# Antibody Fv variants against a bacterial tetratricopeptide repeat protein

The target was a bacterial tetratricopeptide repeat protein: EDLSPSINLAHAYNAIGGVYDLLEKDSKSFEYYQKALKQFKIYGNLKAQALAYNNLGLLMQRQGNIKDALDFMLQAQEIFESEQEV

The starting Fv, numbered sequentially along each chain, was: VH: QVQLQQSGAELMKPGASVKISCKATGYDFALRAMAWVKQRPGHGLEWIGEILPILDRINYNEKFKGKATFTADTSSNTAYMQLSSLTSEDSAVYYCARLNRALKALTYWGQGTTLTVSS VL: DIQMTQTTSSLSASLGDRVTISCRASQDIDLNLNWYQQKPDGTVKLLIYYASQLHSGVPSRFSGSGSGTDYSLTISNLEQEDIATYFCQQTYSLPSTFGGGTKLEIK

All structures and effects on binding described here were computed, and none was measured.

## 1. VL position 50

The variant with Y to K at position 50 of VL was predicted to bind less tightly than the starting design. The tyrosine, in CDR-L2, had packed against target K41 and I42. A lysine would probably lose that broad surface and bring positive charge near K41, but the variant could not be docked reliably enough to tell.

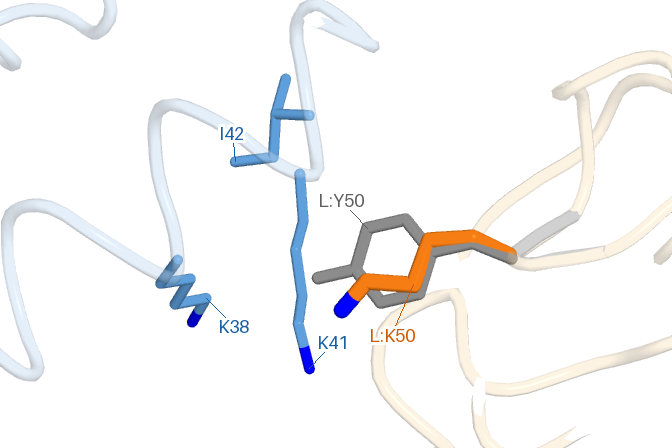
VL Y to K at position 50, laid onto the earlier pose beside target K38, K41 and I42, with the old side chain gray, the new one orange and target residues blue. The close-ups each come from a single predicted structure, whose polar contacts are dashed; the text goes by what most predictions agree on, which may be fewer bonds.

## 2. VL position 56

Relative to the starting design, S to F at position 56 of VL left the predicted association about the same. This CDR-L2 serine had only grazed target V86, whereas phenylalanine lay against both E85 and V86. Extra contact at the very end of the target chain apparently counted for little.

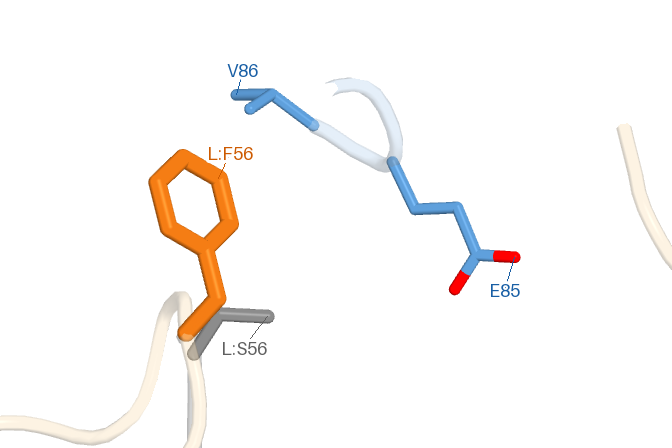
VL S to F at position 56, with target E85 and V86.

## 3. VH positions 57 and 101

Predicted binding after R to T at position 57 and R to A at position 101 of VH was far weaker. Both arginines, in CDR-H2 and CDR-H3 respectively, had formed salt bridges with target D71, and R101 had also packed against target Q75. No dependable pose emerged. Removing both of the aspartate's positive partners was the likely cause, although their shares could not be separated.

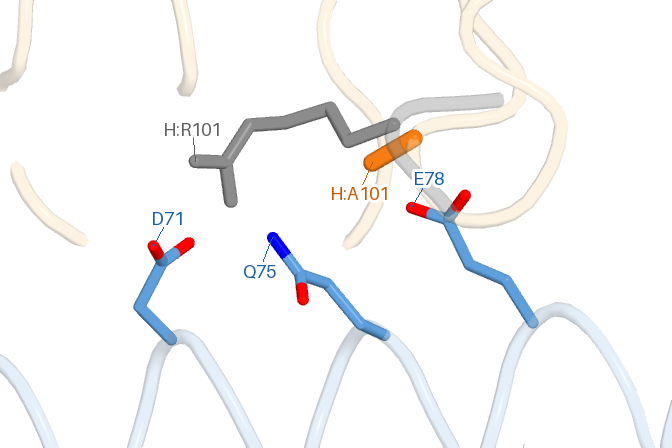
VH R to A at position 101, with target D71, Q75 and E78.

## 4. VH position 32

The variant with R to K at position 32 of VH was modelled to bind about as tightly as the starting design. In CDR-H1, arginine had bridged target E78 and E81. Lysine still packed against E78 but paired only with E81, and VH Y108 lost its hydrogen bond to target E85. Keeping the positive charge seemed sufficient here.

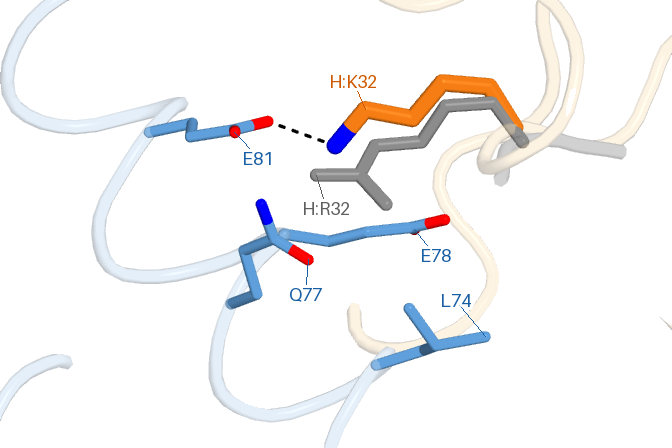
VH R to K at position 32, with target L74, Q77, E78 and E81.

## 5. VL position 30

Relative to the starting design, D to W at position 30 of VL weakened the predicted association. The CDR-L1 aspartate had formed a salt bridge with target K38, while tryptophan found no lasting contact. VL Q53 also lost its hydrogen bond to the target I42 backbone. New contacts from VH I54 to target L70 and VH R57 to target D68 apparently did not compensate.

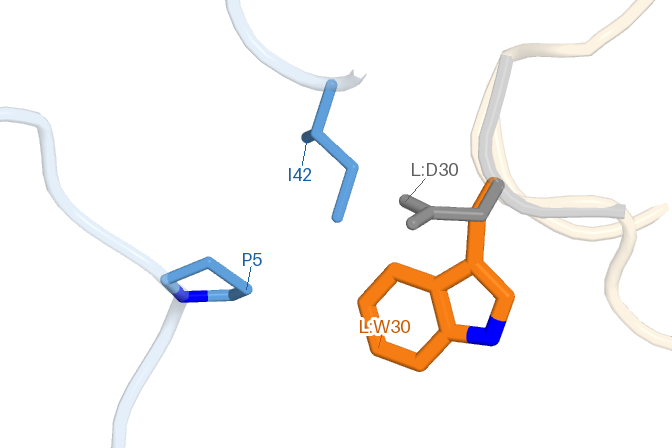
VL D to W at position 30, with the old binder laid onto the new pose and target P5 and I42 drawn.

## 6. VH positions 100 and 101

Computed binding after N to F at position 100 and R to P at position 101 of VH was weaker. Phenylalanine kept the asparagine's packing against target E78 and reached target S82. Proline stayed against target Q75 but could not replace the salt bridge to target D71. That loss was a plausible cause, as was a stiffer CDR-H3, but neither mutation was isolated.

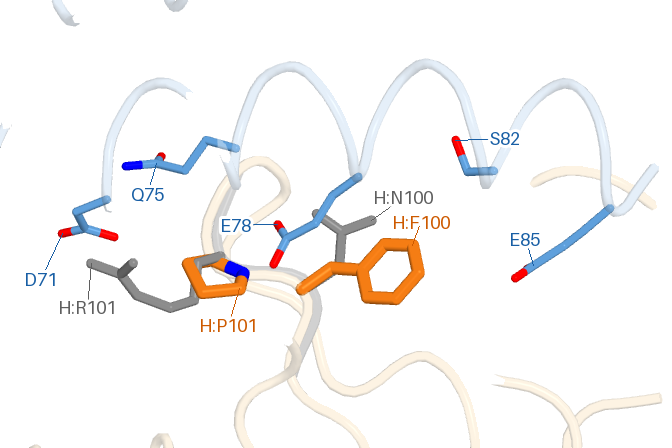
VH N to F at position 100 and R to P at position 101, with target D71, Q75, E78, S82 and E85.

## 7. VH position 31

The variant with L to Y at position 31 of VH was expected to bind about as tightly as the starting design, which remained the best design so far. Both side chains rested on target L74 from CDR-H1. Leucine seemed to cover this hydrophobic spot adequately, leaving the ring nothing to add.

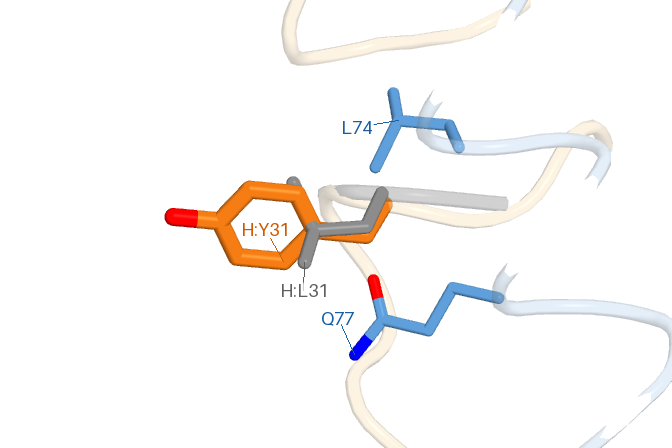
VH L to Y at position 31, with target L74 and Q77.

## 8. VH position 53 and VL position 53

Together, P to V at position 53 of VH and Q to F at position 53 of VL strengthened the predicted association, and both were carried forward. In VL, phenylalanine traded the glutamine's hydrogen bond to the target I42 backbone for packing against target Y43 and G44. Neither residue at VH position 53 made steady contact, but nearby VH L55 gained a backbone hydrogen bond to target K67. Either the aromatic packing or a reshaped CDR-H2 could have helped.

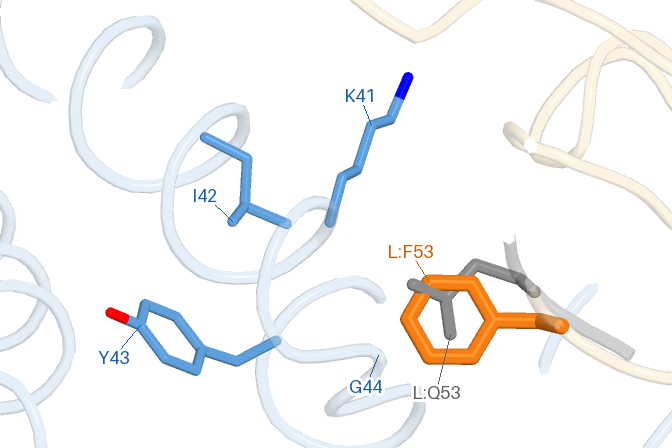
VL Q to F at position 53, with target K41, I42, Y43 and G44.

## 9. VH positions 55 and 101

Predicted binding after L to F at position 55 and R to E at position 101 of VH was weaker than for the best design so far. Phenylalanine packed against target K67, L70 and D71 but lacked the leucine's backbone hydrogen bond to K67. Glutamate gave up the arginine's salt bridges, by then to both target D71 and E78, and placed a negative charge beside D71. VH R57 lost its bridge to D71 too.

New hydrogen bonds from VH R32 and VL S56 to the target backbone did not rescue the variant. Repulsion was the likeliest explanation, though the two mutations were not separated.

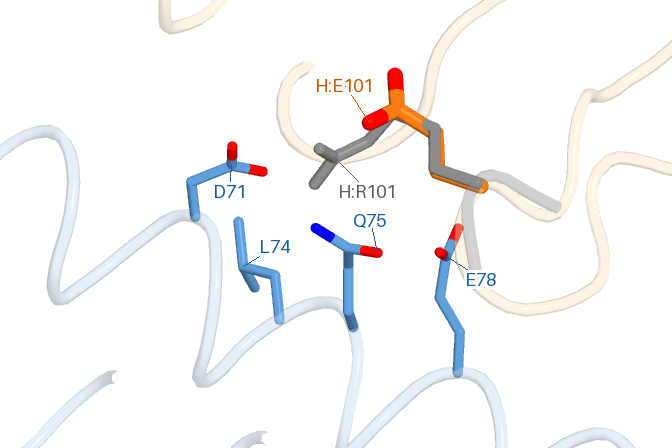
VH R to E at position 101, with target D71, L74, Q75 and E78.

## 10. VL position 31

The variant with L to V at position 31 of VL was predicted to bind less tightly than the best design so far. Leucine had merely brushed target I42, and valine made no steady contact. However, VL D30 lost its salt bridge to target K38, and VL Y50 its packing against I42. The leucine probably helped hold these neighbors in place.

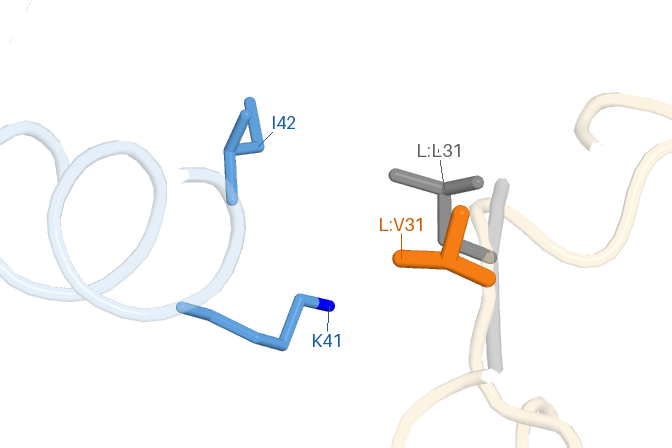
VL L to V at position 31, with target K41 and I42.

## 11. VL position 96

Relative to the best design so far, S to T at position 96 of VL did not appreciably alter the computed association. Neither side chain made lasting contact from this CDR-L3 position, so the added methyl group presumably had nothing to engage.

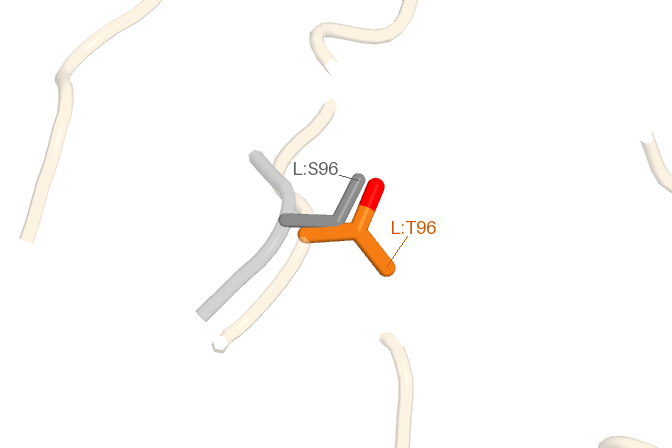
VL S to T at position 96, with no target residue close enough to draw.

## 12. VL position 56

Modelled binding after S to F at position 56 of VL, now made in the best design so far, was about the same. Serine already packed against target V86 in this background, and phenylalanine added target E85. As in variant 2, covering the target's tail seemed to offer little.

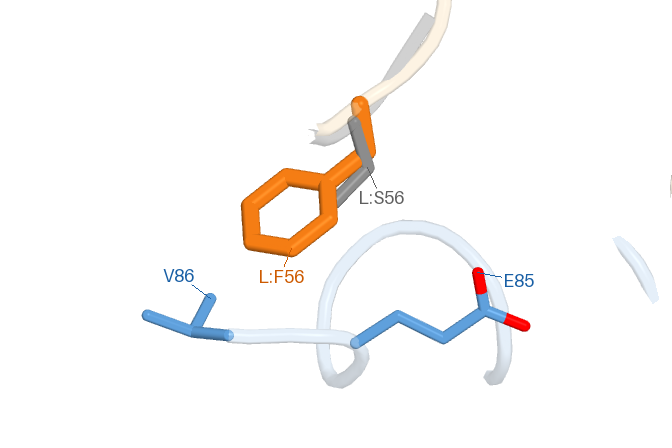
VL S to F at position 56, with target E85 and V86.

## 13. VH position 56

The variant with D to K at position 56 of VH was predicted to bind more tightly and became the best design so far. The CDR-H2 aspartate had only skimmed target K67, and lysine made no steady contact. Elsewhere, VH R57 gained a salt bridge to target D68, and the VH A102 backbone gained hydrogen bonds to target K41 and Y53, while VH L55 lost its bond to K67. A more positive loop may have suited the acidic D68 and D71, or freed R57 from a neighboring negative charge.

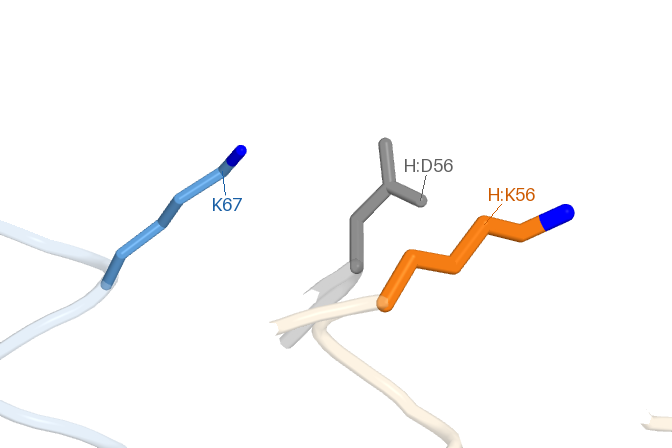
VH D to K at position 56, with target K67.

## 14. VH positions 57 and 102

Relative to the best design so far, R to K at position 57 and A to S at position 102 of VH greatly weakened the predicted association. Lysine kept the salt bridge to target D71 but lost the one to D68. Serine packed against target Y53, Q75 and I79 as alanine had, yet the backbone hydrogen bonds to target K41 and Y53 disappeared. A hydroxyl may have fitted poorly in this partly hydrophobic site, though both mutations could have contributed. A new hydrogen bond from VH N100 to target S82 did not offset the losses.

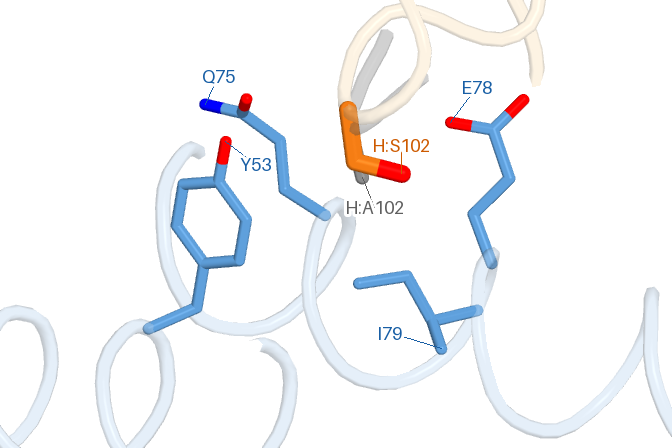
VH A to S at position 102, with target Y53, Q75, E78 and I79.

## 15. VH position 101

Computed binding after R to K at position 101 of VH was stronger, and the mutation was kept. Lysine preserved the salt bridge to target D71 and the packing against Q75, though not the backbone hydrogen bond to target E78. VH R32 gained a hydrogen bond to target Q77, VH L52 packed against D71, and VH R57 against target K67. Contacts from VH R98 to target E85 and VL S56 to target V86 were lost. Unlike alanine, proline and glutamate, lysine retained the positive charge, and its slimmer tip may have let neighboring loops settle closer.

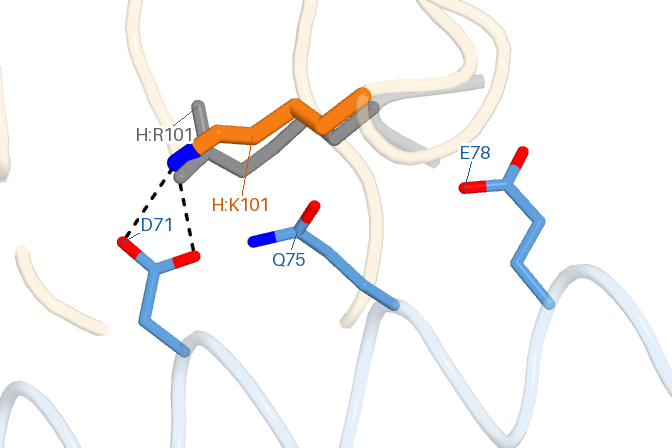
VH R to K at position 101, with target D71, Q75 and E78.

## 16. VH position 57

The variant with R to K at position 57 of VH was predicted to bind less tightly than the best design so far. Arginine had packed against target K67 and bridged both D68 and D71, whereas lysine reached only D71. Arginine's broad guanidinium group seemed necessary to span both carboxylates, so this mutation probably explained part of the loss in variant 14.

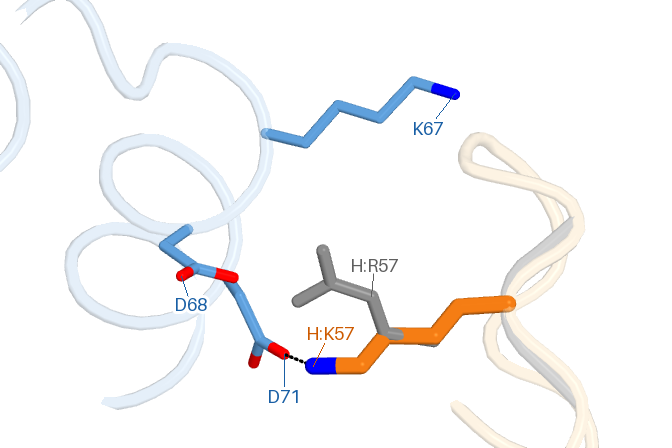
VH R to K at position 57, with target K67, D68 and D71.

## The final design

Variant 15 was the best overall, with a confidently modelled interface and far stronger predicted binding than the starting design. It carried P to V at position 53, D to K at position 56 and R to K at position 101 of VH, plus Q to F at position 53 of VL.

Its sequence was: VH: QVQLQQSGAELMKPGASVKISCKATGYDFALRAMAWVKQRPGHGLEWIGEILVILKRINYNEKFKGKATFTADTSSNTAYMQLSSLTSEDSAVYYCARLNKALKALTYWGQGTTLTVSS VL: DIQMTQTTSSLSASLGDRVTISCRASQDIDLNLNWYQQKPDGTVKLLIYYASFLHSGVPSRFSGSGSGTDYSLTISNLEQEDIATYFCQQTYSLPSTFGGGTKLEIK

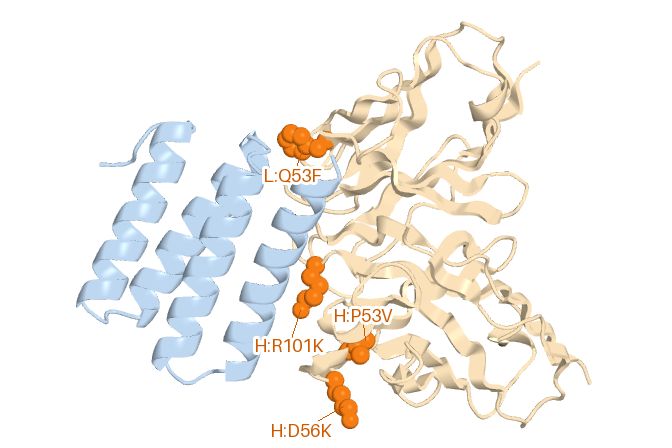
The final complex, with the target pale blue, the binder pale orange and side chains that differ from the start as orange spheres.

## What this target wants

The predictions favored positive VH side chains facing the target's acidic helix. Target D71 was central, paired with arginine at position 57, which also reached D68, and with lysine, preferably, at position 101. Arginine or lysine served at position 32 near target E78 and E81, VH R98 also bridged E78, and lysine beat aspartate at position 56.

Nonpolar packing surrounded these charges: VH L31 on target L74, VH L55 on target L70, and the small VH A102 against target Y53, Q75 and I79. In VL, the predictions favored D30 opposite target K38, L31 beside it, and Y50 on target K41 and I42. VL F53 covered target Y43 and G44, although its benefit was never separated from that of VH V53.

The models argued against removing or reversing positive charge near target D71, replacing VH R57 even with lysine, and disturbing VL positions 30, 31 and 50. Serine at VH position 102 remained suspect, while added bulk at VH position 31 or VL positions 56 and 96 brought no predicted gain.